# A nanobody against the helical face of RhaR

The site on RhaR, the L-rhamnose operon transcriptional activator from Gammaproteobacteria, mixes leucines and phenylalanines with acidic side chains across helices and a loop. A binder has to cover greasy surface without stranding nearby carboxylates away from water or a polar partner. Structures and binding outcomes here all come from modeling, and none is measured.

Target sequence: MLLVKEFLDDFPQADVSLEELAQLAGLSPFHLVRTFQKQFGLPPHAYQIQARLRLAKTLLKQGVSISETAQECGFHDQSHLHRHFKKALGITPKQYARP

Starting nanobody (VHH): QVQLQESGGGLVMTGGSLRLSCAVSGRTDDLLTVAWFRQAPGKEREFVSGMYLILGYTYSADSVKDRFTISRDKTKNTVYLQMNSLKPEDTAVYYCAARLSGTSIGAVKPEAYDYWGQGTQVTVSS

This is the structural model for those sequences.
Amino acid sequence: MLLVKEFLDDFPQADVSLEELAQLAGLSPFHLVRTFQKQFGLPPHAYQIQARLRLAKTLLKQGVSISETAQECGFHDQSHLHRHFKKALGITPKQYARP
Amino acid sequence: QVQLQESGGGLVMTGGSLRLSCAVSGRTDDLLTVAWFRQAPGKEREFVSGMYLILGYTYSADSVKDRFTISRDKTKNTVYLQMNSLKPEDTAVYYCAARLSGTSIGAVKPEAYDYWGQGTQVTVSS
């Protein structure tokens, strides 16, 4: 589990499947999800969204545009970033990026 | 026991290309990642590019991601670093490194790596 967490922390933007993460852990996809959730409190994909949002916060404070931030963090588009960002933080990416 | 031997360094003009090789031998079945690091005089060793061997997933430092490509030839147990559009700032001793397990400090830190080659000098002249 530490290797999968390390990967998602280091490369939140990575486009990896659940099957690939399971291969990295040496587990079935079912066992990966169950074990990861037991150890870290949420499934691997939800953990990755949190890691992408941490990167997004950093980029937005550096003045990176919302569309570029979505791309760099591995979100499908600006709407995908907006939805997750607002759900997690309670404000929009535009509101967060203000000085 | 894993041994790493770098080759392919040398002198090259700005804008030129080099391909570094890292021959990996010994007990290689348990390796998780192979990565390239570099150290310029008076500077700390810094991450360049790495690969998760099981996944084939590659990752590079932002400063080189558009110019350097890491690849692997499984039949030769060799990892390559293709360096294009070289700049004087790329001048350094380049090290190949490998590791067996994940850590809390991440895959881009030298301290995560268990095995190191002796390094190969790359010099980029103007």

Numbering runs sequentially along each chain and follows no antibody scheme. Substitutions are always in the binder, and each variant is compared with its parent, the best design up to that point.

## The helix contacts and the central aromatic patch

The variant p.Asp30Glu/p.Leu32Ile/p.Ile54Ser is predicted to bind more tightly and becomes the parent. In CDR1, position 30 makes no lasting contact in either form, and Ile32 rests on target Leu3 as leucine did. In CDR2, Ser54 trades isoleucine's packing against target Gln23 for a backbone hydrogen bond to it. A small polar residue may suit this polar neighbor, but the gain cannot be assigned to any one substitution.

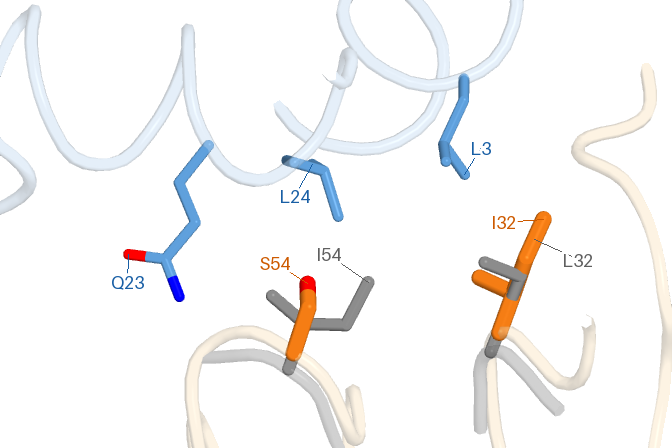
Substitutions p.Ile54Ser and p.Leu32Ile near target Leu3, Gln23 and Leu24, with old side chains gray, new ones orange and target residues blue. The close-ups each come from a single predicted structure, whose polar contacts are dashed; some don't hold up in repeat predictions, and the text doesn't count them.

With p.Gly106Asn, predicted affinity falls sharply. Gly106 in CDR3 only grazes target Glu6 and Asp10, yet the asparagine variant has no reliable modeled pose. The loop may lack room for a side chain of that size.

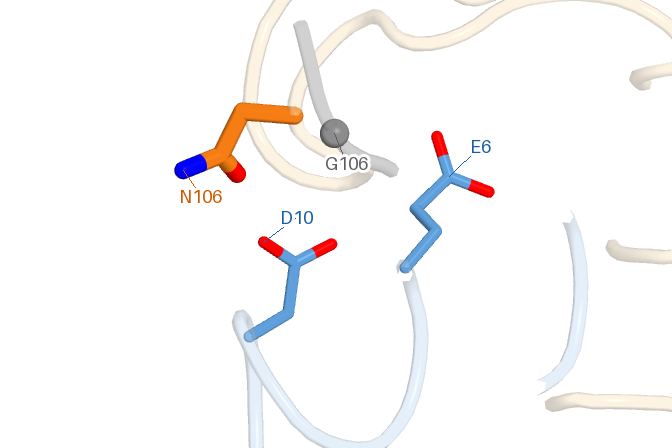
Substitution p.Gly106Asn beside target Glu6 and Asp10.

The substitution p.Tyr52Asp is expected to hurt badly. Tyr52 in CDR2 lies against target Phe7, Phe11 and Leu24, whereas aspartate keeps only the phenylalanines, and the binder shifts. Binder Ile32 moves from target Leu3 to Glu6, Ser54 loses its bond to target Gln23, and Leu55 leaves target Glu20 for Phe7. Binder Thr33 gains a hydrogen bond to target Asp10. A short, charged group is probably poor cover for this hydrophobic patch.

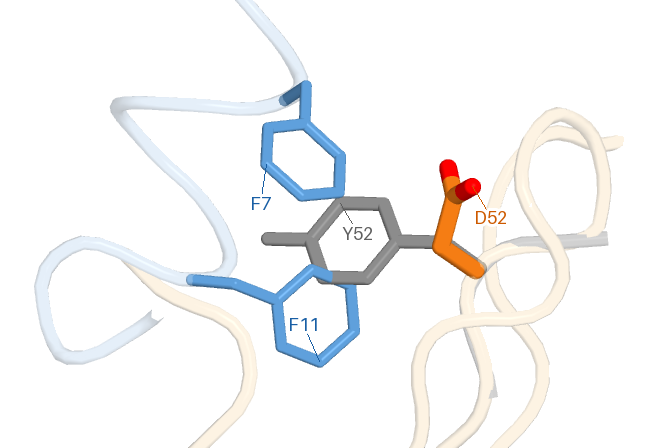
Substitution p.Tyr52Asp at target Phe7 and Phe11, with the old binder laid onto the new pose.

By the model, p.Ile32Leu/p.Thr103Ser/p.Gly106Arg is far less likely to bind, and no dependable pose emerges. In the parent, Ile32 touches target Leu3, and Thr103 in CDR3 bonds to target Glu6 through both backbone and side chain. Leu32 is accommodated in the starting design and serine keeps a hydroxyl, so suspicion falls on the bulk at 106, despite arginine's charge suiting acidic neighbors.

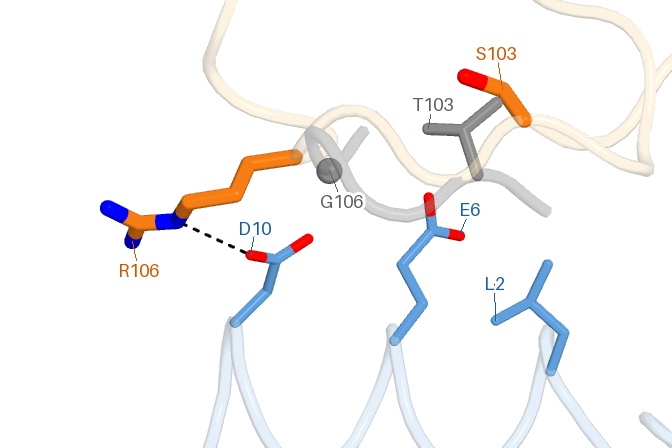
Substitutions p.Thr103Ser and p.Gly106Arg near target Leu2, Glu6 and Asp10.

## CDR2 packing and the acidic edge

Predicted affinity rises with p.Leu55Ile/p.Tyr57Phe, and both substitutions carry forward. Leu55 packs against target Glu20, Gln23 and Leu24, and isoleucine retains Glu20 and Gln23. Phe57 covers target Phe7, Phe11 and Ala14 just as tyrosine did. Shedding a hydroxyl may suit that nonpolar surface, but the contacts do not explain the gain or separate the two changes.

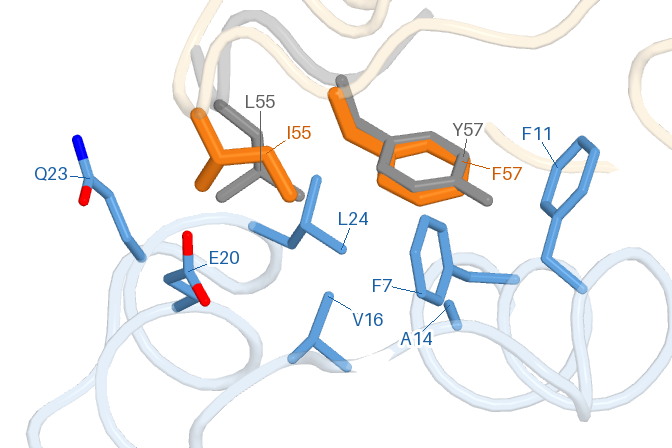
Substitutions p.Tyr57Phe and p.Leu55Ile among target Phe7, Phe11, Ala14, Glu20, Gln23 and Leu24.

The pair p.Phe57Tyr/p.Arg99Leu is predicted to bind more weakly. The ring at 57 keeps its partners. In CDR3, however, Leu99 cannot replace the salt bridge from Arg99 to target Glu6, and binder Thr103 also loses its side-chain bond to that glutamate. The missing charge pair is the likelier cause.

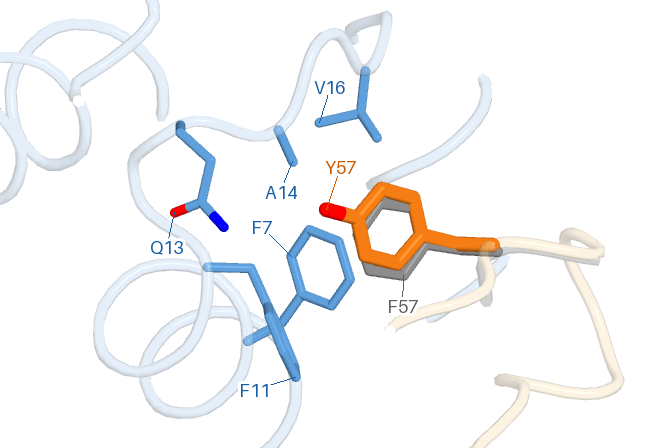
Substitution p.Phe57Tyr beside target Phe7, Phe11 and Ala14.

The substitution p.Gly106Ala leaves predicted affinity essentially unchanged, so the parent stays. Glycine brushes target Glu6 and Asp10, and alanine brushes only Asp10. A methyl group apparently fits, which suggests that the larger residues tried here run out of space.

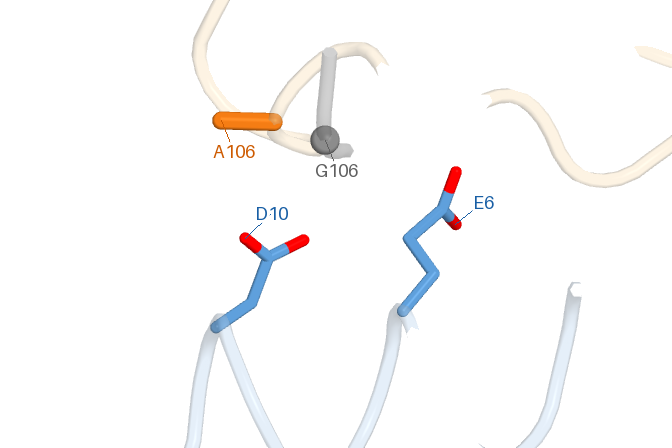
Substitution p.Gly106Ala next to target Glu6 and Asp10.

For p.Tyr52Asn/p.Tyr59Leu, predicted affinity drops steeply, and the model cannot place the binder with confidence. The variant removes the ring that spans target Phe7, Phe11 and Leu24, along with a second CDR2 ring that rests on Phe11. Smaller side chains probably leave that surface poorly covered, though their separate costs are unknown.

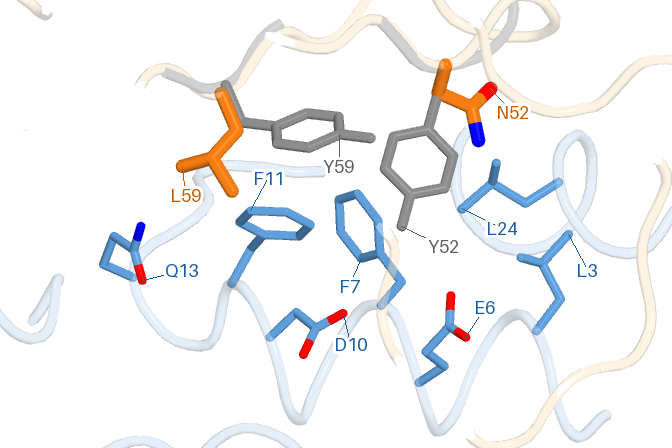
Substitutions p.Tyr52Asn and p.Tyr59Leu near target Phe7, Phe11 and Leu24, with the variant laid onto the earlier design's pose.

The variant p.Phe57Leu/p.Arg99Glu is much less likely to bind, by the model, and lacks a convincing pose. Leucine offers less surface than the ring that covers target Phe7, Phe11 and Ala14. Glutamate puts a negative charge where arginine pairs with target Glu6, plausibly turning attraction into repulsion. Either change could contribute.

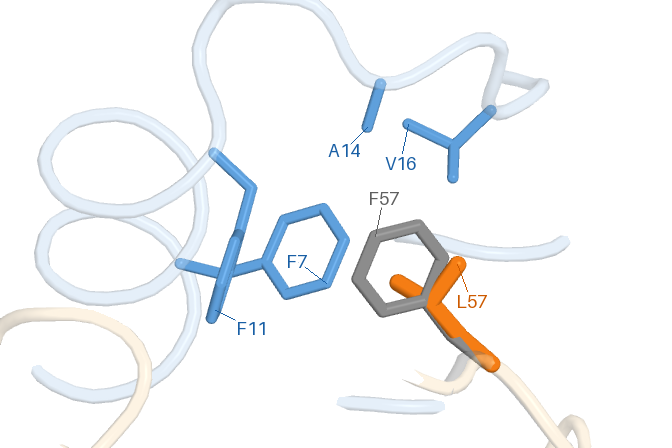
Substitution p.Phe57Leu near target Phe7, Phe11 and Ala14, with the variant laid onto the earlier design's pose.

Combining p.Tyr52Lys/p.Thr103Asn/p.Ser104Gln is expected to hurt severely, and the pose becomes uncertain. Lysine brings a charge to the hydrophobic patch under Tyr52. The other changes alter Thr103, which bonds to target Glu6, and Ser104, which just reaches target Leu2. Loss of the ring fits the earlier results at 52, but is not isolated here.

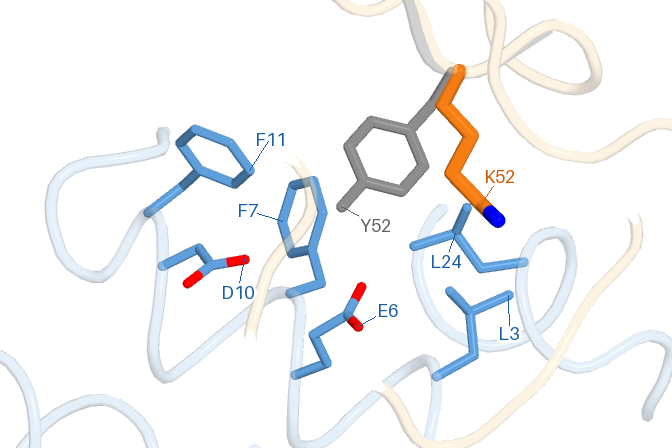
Substitution p.Tyr52Lys near target Phe7, Phe11 and Leu24, with the variant laid onto the earlier design's pose.

On its own, p.Arg99Leu lowers predicted affinity. The salt bridge to target Glu6 disappears, leucine finds no steady partner, and binder Thr103 again loses its side-chain bond. This substitution is therefore enough to account for the decline seen when it accompanies p.Phe57Tyr.

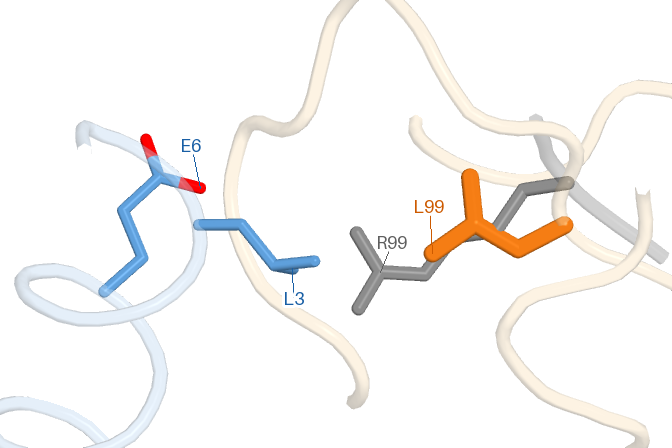
Substitution p.Arg99Leu near target Leu3 and Glu6.

The variant p.Tyr52Asp/p.Phe57Tyr is predicted to bind far more weakly, with no trustworthy pose. Both original rings touch target Phe7 and Phe11. Tyrosine at 57 makes those contacts in earlier designs, while aspartate at 52 is already costly alone, so aspartate is the probable cause.

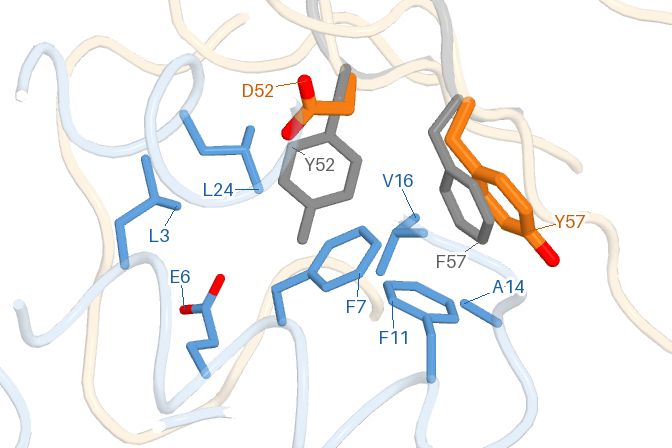
Substitutions p.Tyr52Asp and p.Phe57Tyr near target Phe7, Phe11, Ala14 and Leu24, with the variant laid onto the earlier design's pose.

## CDR3 and the surface around target Phe11

Predicted affinity holds about level with p.Thr103Arg, which is not kept. Arginine preserves the backbone hydrogen bond to target Glu6, loses threonine's side-chain bond and forms no salt bridge. The backbone contact seems to matter more here, and a positive charge near an acid brings no automatic benefit.

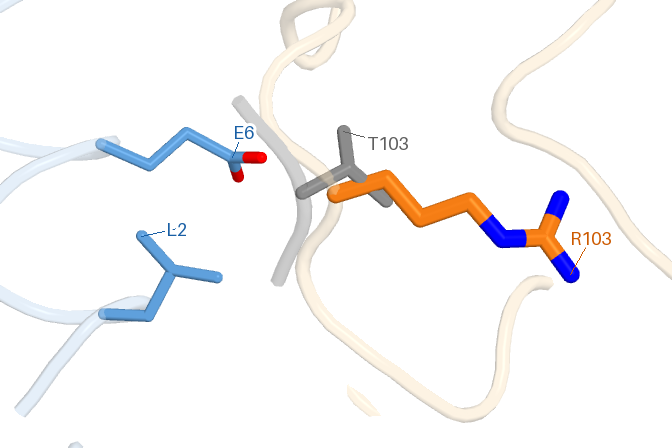
Substitution p.Thr103Arg beside target Leu2 and Glu6.

The substitution p.Val108Phe is expected to help, and this variant becomes the parent. Val108 in CDR3 makes no persistent contact, whereas phenylalanine reaches target Asp10 and Phe11. The larger ring probably extends the aromatic cluster that CDR2 forms around target Phe11.

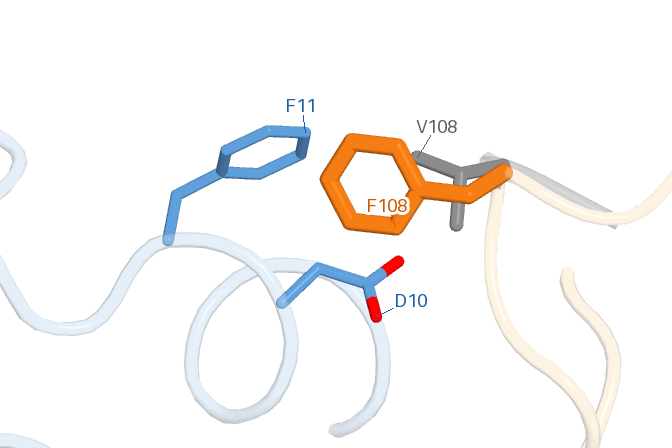
Substitution p.Val108Phe against target Asp10 and Phe11.

With p.Phe57Ile/p.Phe108Tyr, the design is far less likely to bind, by the model, and its pose is unresolved. Both parent rings touch target Phe11. Branched isoleucine may fit poorly where a flat ring lay, and tyrosine may push a hydroxyl into an unsuitable spot near target Asp10. Neither change is tested alone.

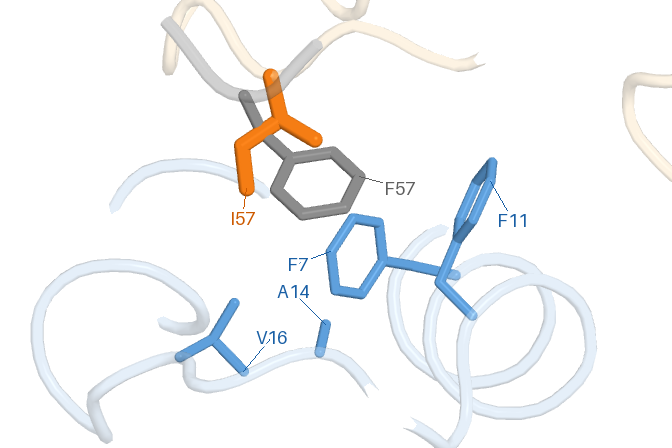
Substitution p.Phe57Ile near target Phe7, Phe11 and Ala14.

Predicted affinity falls with p.Tyr52Trp. Tryptophan keeps target Phe7, Phe11 and Leu24 and adds Leu3, while binder Ile55 gains target Phe7. Binder Thr103 loses its side-chain bond to target Glu6, but p.Thr103Arg gives that up with little effect. The contacts thus leave the decline unexplained, although the larger ring may strain the fit.

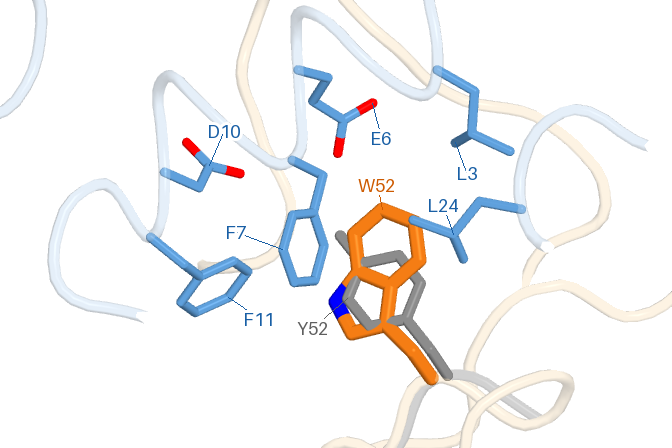
Substitution p.Tyr52Trp among target Leu3, Glu6, Phe7, Phe11 and Leu24.

## The whole interface

The best design carries p.Asp30Glu/p.Leu32Ile/p.Ile54Ser/p.Leu55Ile/p.Tyr57Phe/p.Val108Phe. It is predicted to bind much more tightly than the starting nanobody, with a confidently modeled interface.

Final sequence: QVQLQESGGGLVMTGGSLRLSCAVSGRTDELITVAWFRQAPGKEREFVSGMYLSIGFTYSADSVKDRFTISRDKTKNTVYLQMNSLKPEDTAVYYCAARLSGTSIGAFKPEAYDYWGQGTQVTVSS

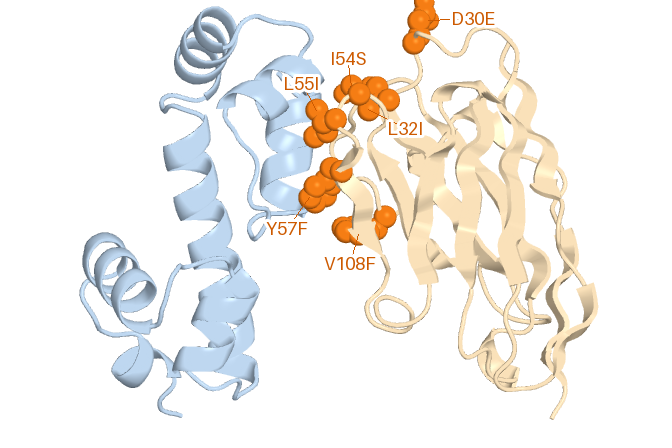
The final complex, with the target pale blue, the binder pale orange and side chains that differ from the start as orange spheres.

The predictions favor aromatic cover for target Phe7 and Phe11. Binder Tyr52 and Phe57 touch both, while Tyr59 and Phe108 close around Phe11. Tyrosine outperforms every replacement tried at 52, and the ring at 108 is the only gain traced to a single substitution. At the margins, binder Ile32 meets target Leu3, Ile55 lies along target Glu20, Gln23 and Leu24 in the final model, and Ser54 bonds to target Gln23 through the backbone.

Along the acidic edge, the predictions favor Arg99 paired with target Glu6, backed by backbone hydrogen bonds from binder Thr103 to target Glu6 and binder Ala107 to target Asp10. Position 103 accepts threonine or arginine, and 106 suits glycine or alanine. They disfavor charged, smaller or bulkier residues at 52, loss of the positive charge at 99, and larger side chains at 106. Aliphatic replacements at 57 and 59 also look risky, though they are tested only alongside other changes.